The target is a C40 family peptidase from Comamonadaceae.

Target sequence: MTQAEQIVASARKAIGTKWVHQGRSEDGLDCAGLVIKIGNELGLLDWDIKDYERKASMSAMLDICREHLTEIPRVALQPGDLVVLRFKDTNHIGIIGDYPHGGLSIIHAQATAPRRVGENRFCDDWMKLIGCRLAGCFRFPERVR

Starting minibinder: MRRITKKEIKELAKKILGEDADEFEELLDEGDVGEDEEFSAETVIDQLQNFKDYVEYKKALEA

Predicted starting complex, target first:
Amino acid sequence: MTQAEQIVASARKAIGTKWVHQGRSEDGLDCAGLVIKIGNELGLLDWDIKDYERKASMSAMLDICREHLTEIPRVALQPGDLVVLRFKDTNHIGIIGDYPHGGLSIIHAQATAPRRVGENRFCDDWMKLIGCRLAGCFRFPERVR
Amino acid sequence: MRRITKKEIKELAKKILGEDADEFEELLDEGDVGEDEEFSAETVIDQLQNFKDYVEYKKALEA
């Protein structure tokens, strides 16, 4: 399996996990926790943000992503990549998948309904419907031994 | 490709969610969705199904 396929497979295994503030395990995850858990499990990341707050500032999340990940243009998004979404009061991160119904999906831990890890259609209409906009696109570094 | 407005979204919500539609409609009204803004029906239906699964999960926890 490619690295991208491993990332998506790991994210899909987490579907149904409860949203828990600062959650980093199969018993509960927050949005950053899902990404960190997958990155650590696959040897792609070696850091954690242990004091992350649900309403962390947009620039803090983007700065962390720019420090540890490769920033990419939206047109380059592929399954296994990451997106940072901006809501009115907070930011959010999720993992891009290959949507079974066509196009791209986002696999993410949501603090609001449904308050668990799920997979949604990723498109402009979906972002408008839930009240967010795309703030940045990122890619995991290649595996570090 | 069918595009639907906020009014049509609320009509779909009533059909799919029944008595739980009010909760979804409140969230929709809290957002910045314009009355004439159009969305793909596929995207709306996906979101309504996601919300239905959440409501059913909540009710199972209370049982």

Nothing here is measured: all structures and outcomes are computed predictions.

The first variant is E38V/Y54N. In the binder, loop residue E38 only grazes target D125 and K128, while Y54, in helix 3, rests against target A113 and P114. With E38V/Y54N, the binder is predicted to bind more tightly, and this becomes the running best. V38 makes a backbone hydrogen bond to target K128, and N54 lies on target G118 and hydrogen-bonds to the E119 backbone. The pose shifts, bringing binder E23, L27 and L28 onto target A113, T112 and L129, while binder R3, T43 and D46 lose their links to target D125, W126 and Y99. Neither substitution can be credited alone.

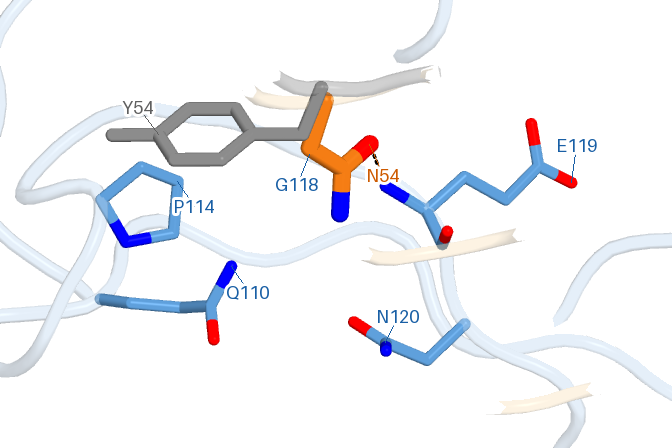
Y54N near target P114, G118 and E119, with the old binder laid onto the new pose, the old side chain gray, the new one orange and target residues blue. These views use one predicted model apiece and draw its polar contacts as dashes; some don't hold up in repeat predictions, and the text doesn't count them.

N54S shortens the helix 3 side chain that meets target G118 and the E119 backbone. The predicted verdict is a large loss, so N54 stays. The variant has no reliable pose to inspect, but serine may be too small to fill this part of the interface.

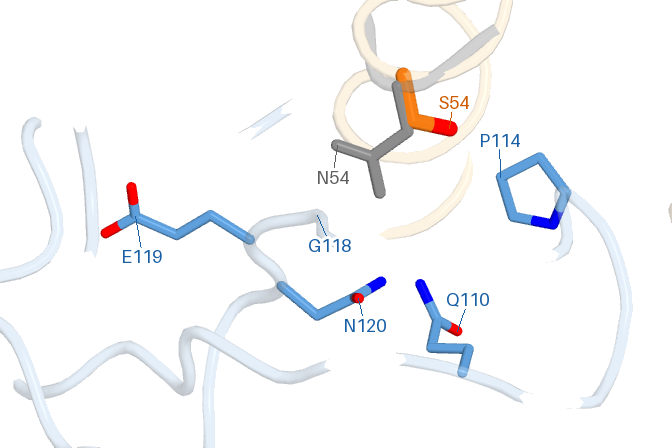
N54S laid onto the earlier design's pose, near target P114, G118 and E119.

L28E puts an acid in helix 2, where the leucine leans on target L129. This variant is flagged as probably looser than the running best in the prediction, and is dropped. Its placement on the target is uncertain. A carboxylate is presumably a poor partner for a nonpolar side chain.

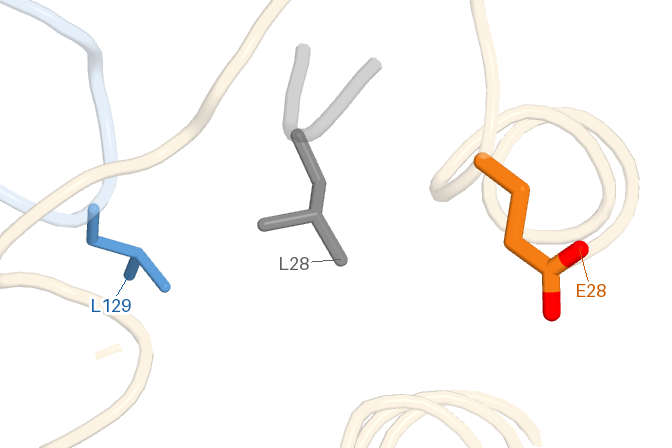
L28E laid onto the earlier design's pose, beside target L129.

L61R replaces a leucine near the end of helix 3 that sits against target G16. The substitution enhances predicted affinity and is kept. Arginine touches the same glycine and adds no new partner, so the contacts do not explain the gain.

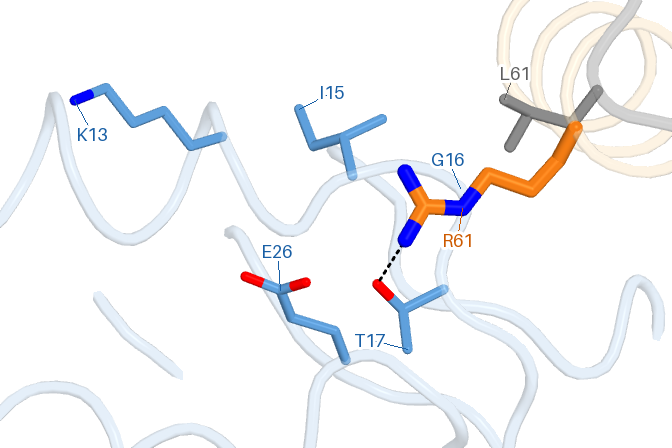
L61R with target K13, I15, G16 and T17.

S40P changes the loop serine whose backbone hydrogen-bonds to target D125. With S40P, the binder is expected to bind more tightly, and the proline is carried forward. It nestles against target D125, while binder V38 loses its backbone bond to target K128. Proline may make up for the lost bonds by stiffening the loop leading into helix 3.

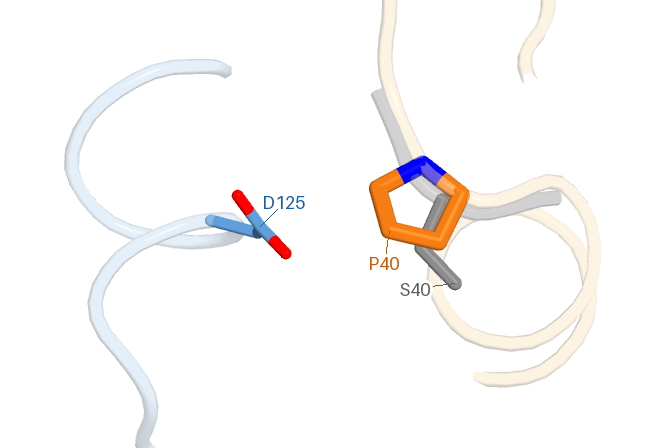
S40P beside target D125.

D46A removes the helix 3 aspartate that lies against target R121 and forms a salt bridge with it. The computed verdict is a large loss, and D46 stays. No dependable pose emerges, which suggests that this charge pair helps hold the helix in place.

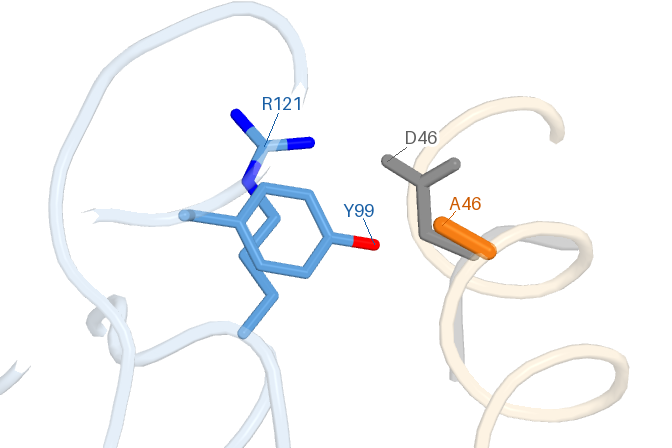
D46A laid onto the earlier design's pose, with target Y99 and R121.

G31Y/D46A/N50D alters helices 2 and 3. Binder G31 skims target residues 128 to 131, D46 pairs with target R121, and N50 touches target N120 while hydrogen-bonding to Y99 and the R121 backbone. The prediction flags this variant as probably looser, and it is set aside. Y31 covers target L129 and I130 as binder V33 leaves L129, A46 loses the salt bridge, and D50 retains the hydrogen bonds. Binder R61 gains a bond to target T17. The loss is milder than with D46A alone, so G31Y, N50D or both may partly compensate.

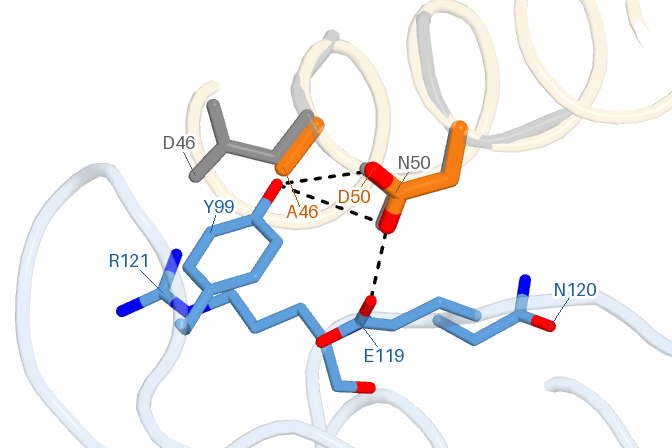
N50D and D46A with target Y99, E119, N120 and R121.

K58A trims a helix 3 lysine that lies against target R116, placing like charges close together. The substitution reduces predicted affinity and is not adopted. A58 still touches target R116, and binder R61 gains packing and a hydrogen bond at target T17. The contacts leave the loss unexplained, though lysine's long hydrocarbon stem may contribute more than its charge costs.

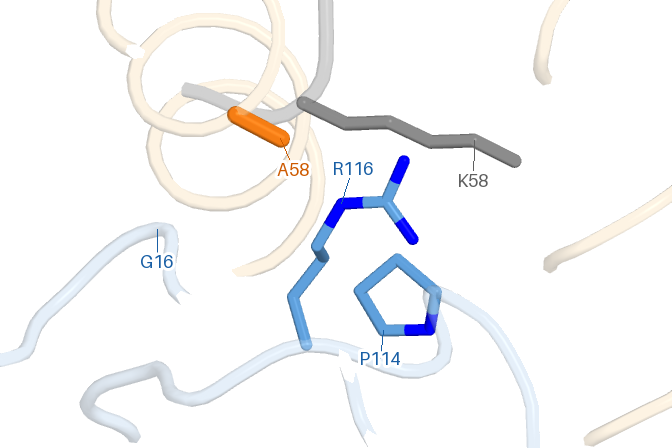
K58A with target G16, P114 and R116.

Q47T/Y57A/K58A lies entirely in helix 3. Q47 hydrogen-bonds to target N120, W126 and the R121 backbone and packs against W126 and L129. Y57 covers target I15 and G16, and K58 adjoins target R116. With these substitutions, the modelled binder holds the target more tightly, and all three are kept. T47 preserves the packing without the hydrogen bonds, A57 makes little contact, and A58 stays on target R116. Binder R61 now bonds to target T17 and the K13 and I15 backbones. Smaller side chains may let the helix settle closer. Since K58A alone is unfavorable, the gain probably depends on one or both of its companions.

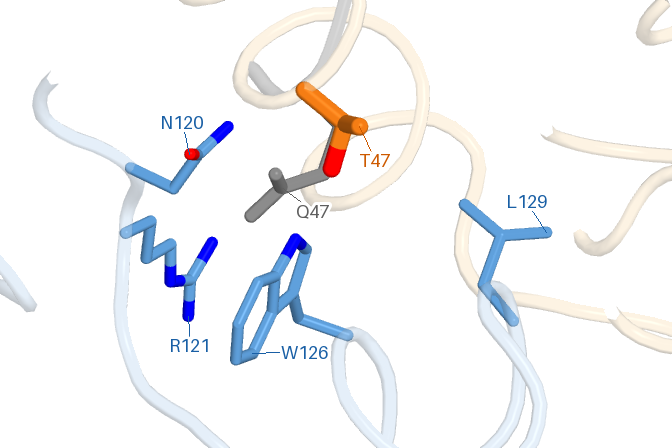
Q47T with target N120, R121, W126 and L129.

E23I/V33M changes a helix 2 glutamate resting on target A113 and a loop valine resting on target L129. The verdict is a predicted loss, leaving the running best unchanged. Both new side chains scarcely reach those partners, and binder F51 comes away from target A113. Fit seems to matter more than added nonpolar surface, although either substitution could be responsible.

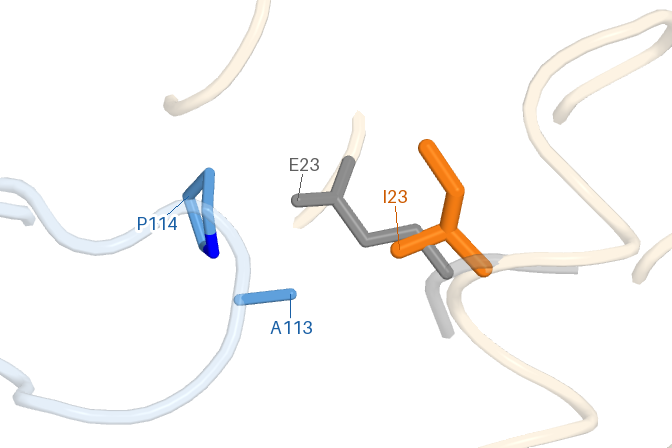
E23I with target A113 and P114.

L28M offers another nonpolar side chain where helix 2 meets target L129. It is flagged as probably looser in the prediction, so L28 remains. Methionine keeps the same partner, and the contacts give no clear cause. Branched leucine may fit more snugly and give up less flexibility on binding.

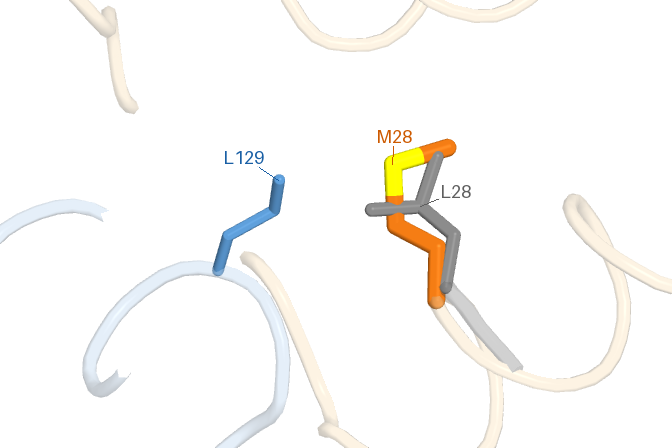
L28M beside target L129.

N54T replaces the helix 3 asparagine that touches target G118 and bonds to the E119 backbone. The substitution enhances computed affinity and joins the running best. T54 gives up that bond but packs against target P114, R116 and G118. Binder E23 gains a salt bridge to target R115, and binder T43 and N50 reach target W126 and E119. Meanwhile, binder V55 and R61 leave target P114 and T17. Given serine's poor showing, threonine's extra methyl group probably supplies useful packing.

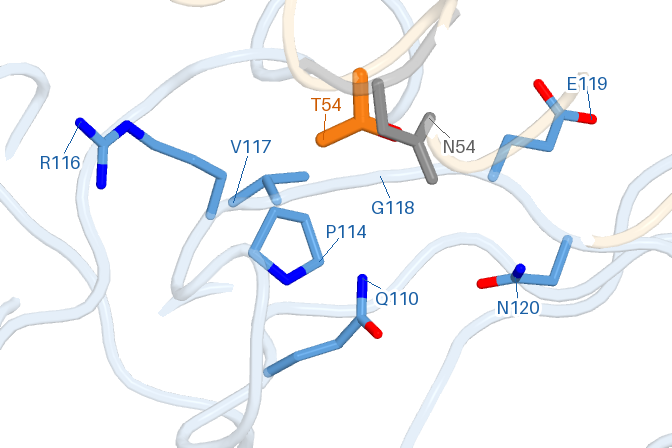
N54T with target P114, R116, G118 and E119.

P40S/R61A removes the loop proline on target D125 and the helix 3 arginine that bonds to the target's K13 and I15 backbones and covers A14 and G16. With this pair, the binder is predicted to bind far less tightly, and neither is kept. S40 recovers its backbone bond to target D125, but A61 has no lasting contact. New salt bridges from binder R3 and E42 to target D125 and R121 do not compensate. Each substitution removes a previously favorable residue, so both may contribute.

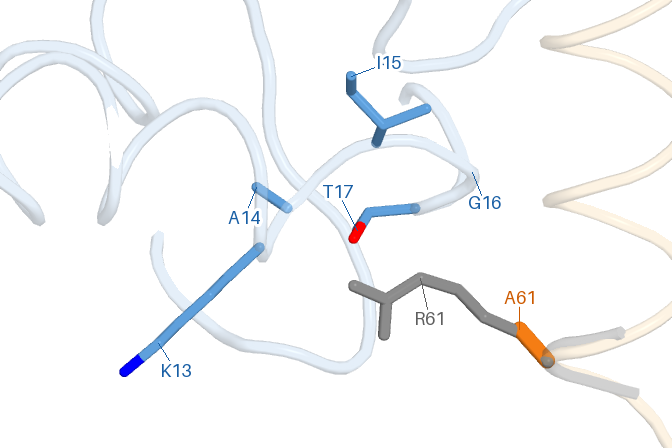
R61A with target K13, A14, I15 and G16.

N50L/R61H changes two hydrogen-bonding residues in helix 3: N50 bonds to target Y99 and the R121 backbone, and R61 to the target's K13 and I15 backbones. The predicted verdict is a large loss, and the variant is discarded. L50 still lies on target E119 and N120 but cannot make the bonds, and H61 merely brushes target I15. Binder E23 and T47 lose their links to target R115 and W126, although binder D46 gains a bond to target Y99. The missing hydrogen bonds are a likely cause, with each position's share unknown.

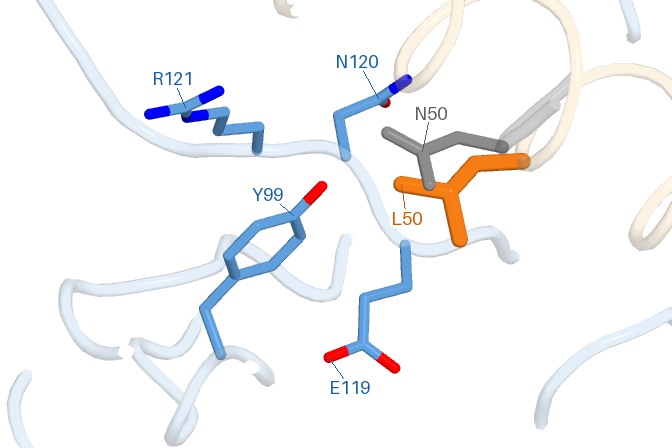
N50L with target Y99, E119, N120 and R121.

E42D shortens a helix 3 acid that hardly reaches target R121. The prediction flags it as probably indistinguishable from the running best, which keeps E42. D42 forms a salt bridge with target R121 while binder E23 loses its bridge to target R115, and the two effects may cancel.

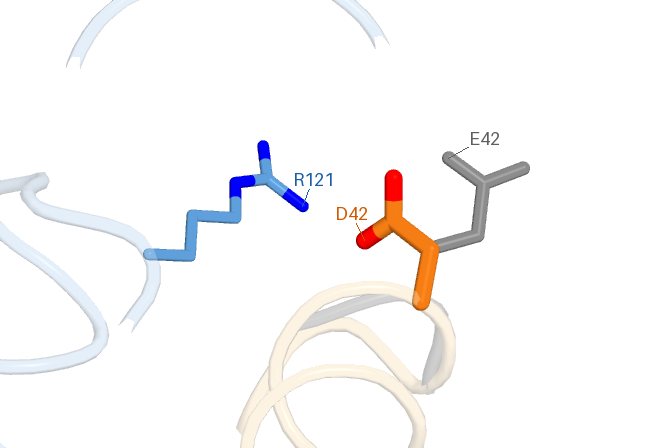
E42D beside target R121.

L28Y/E37A/P40Q spans helix 2 and the following loop. L28 touches target L129, E37 forms a salt bridge with target K128, and P40 sits on target D125. The substitutions greatly reduce predicted affinity and are dropped. None of the new residues holds a stable contact, and binder E23 loses its bridge to target R115. This flank seems to loosen, though no single cause can be isolated.

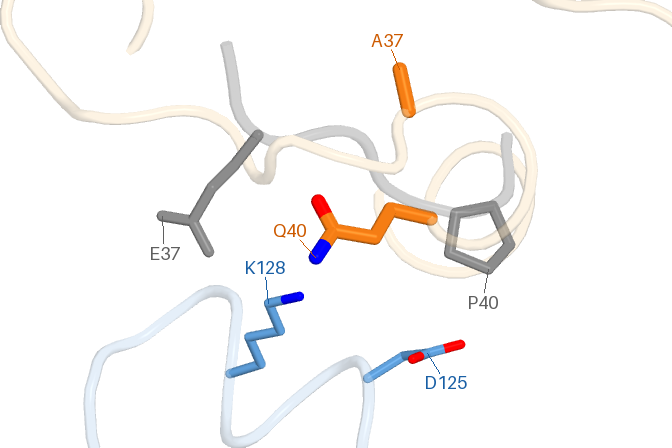
P40Q and E37A with target D125 and K128.

A57L enlarges a helix 3 alanine that now rests against target I15. With A57L, the binder is expected to bind less tightly, so A57 stays. Leucine meets the same partner, and the contacts do not account for the loss. Its bulk may keep the helix from sitting as close.

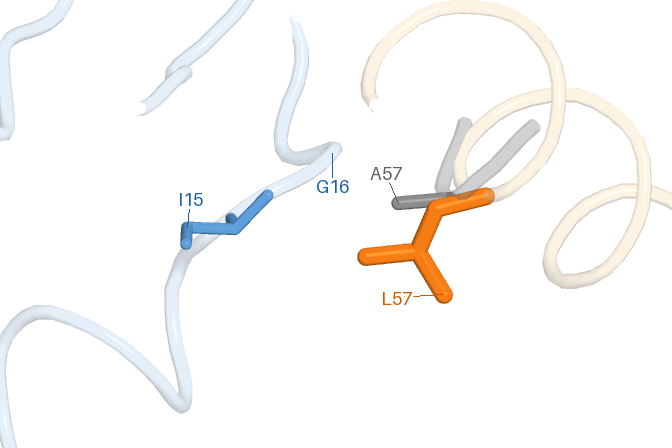
A57L with target I15 and G16.

The overall best is the design reached with N54T, carrying E38V/S40P/Q47T/Y54T/Y57A/K58A/L61R relative to the start. It is predicted to bind far better than the starting binder, with a confidently modelled interface.

Final minibinder: MRRITKKEIKELAKKILGEDADEFEELLDEGDVGEDEVFPAETVIDTLQNFKDTVEAAKAREA

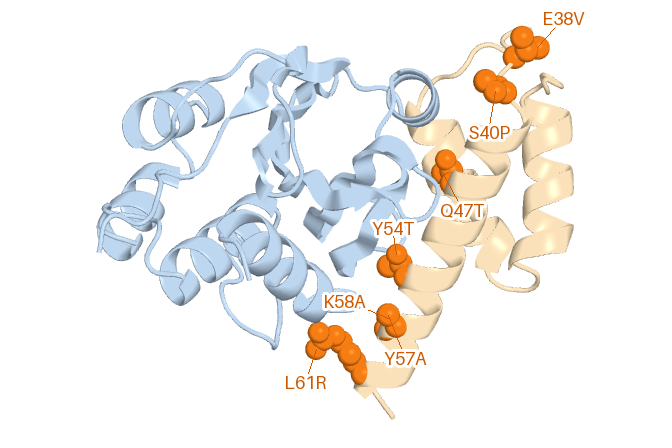
The final complex, with the target pale blue, the binder pale orange and side chains that differ from the start as orange spheres.

The predictions favor a binder whose helix 3 combines polar anchors with compact packing residues. The anchors are an acid at 46 for target R121, a hydrogen-bonding side chain at 50 for target Y99 and the R121 backbone, and arginine at 61 for the target's K13 and I15 backbones. Threonine at 54 suits the surface formed by target P114, R116 and G118, and alanine is preferred to leucine at 57. Binder T47 and A58 are supported only as part of a combination. Binder T43, F51 and E62 also meet the target, but their preferences are untested.

On the flank, the predictions favor nonpolar cover for target L129 and I130 from binder L27, L28, V33 and F39, with proline at 40 against target D125. Binder E23 and E37 pair with target R115 and K128, though neither is tested alone.

The predictions disfavor removing the acid at binder position 46, serine at 54, glutamate or methionine at 28, and K58A by itself. Combinations that strip the hydrogen bonds at 50 and 61 also fare badly. An added salt bridge does not guarantee a predicted gain, and a hydrogen bond can be worth trading for a better fit, as the substitutions at 40 and 54 suggest.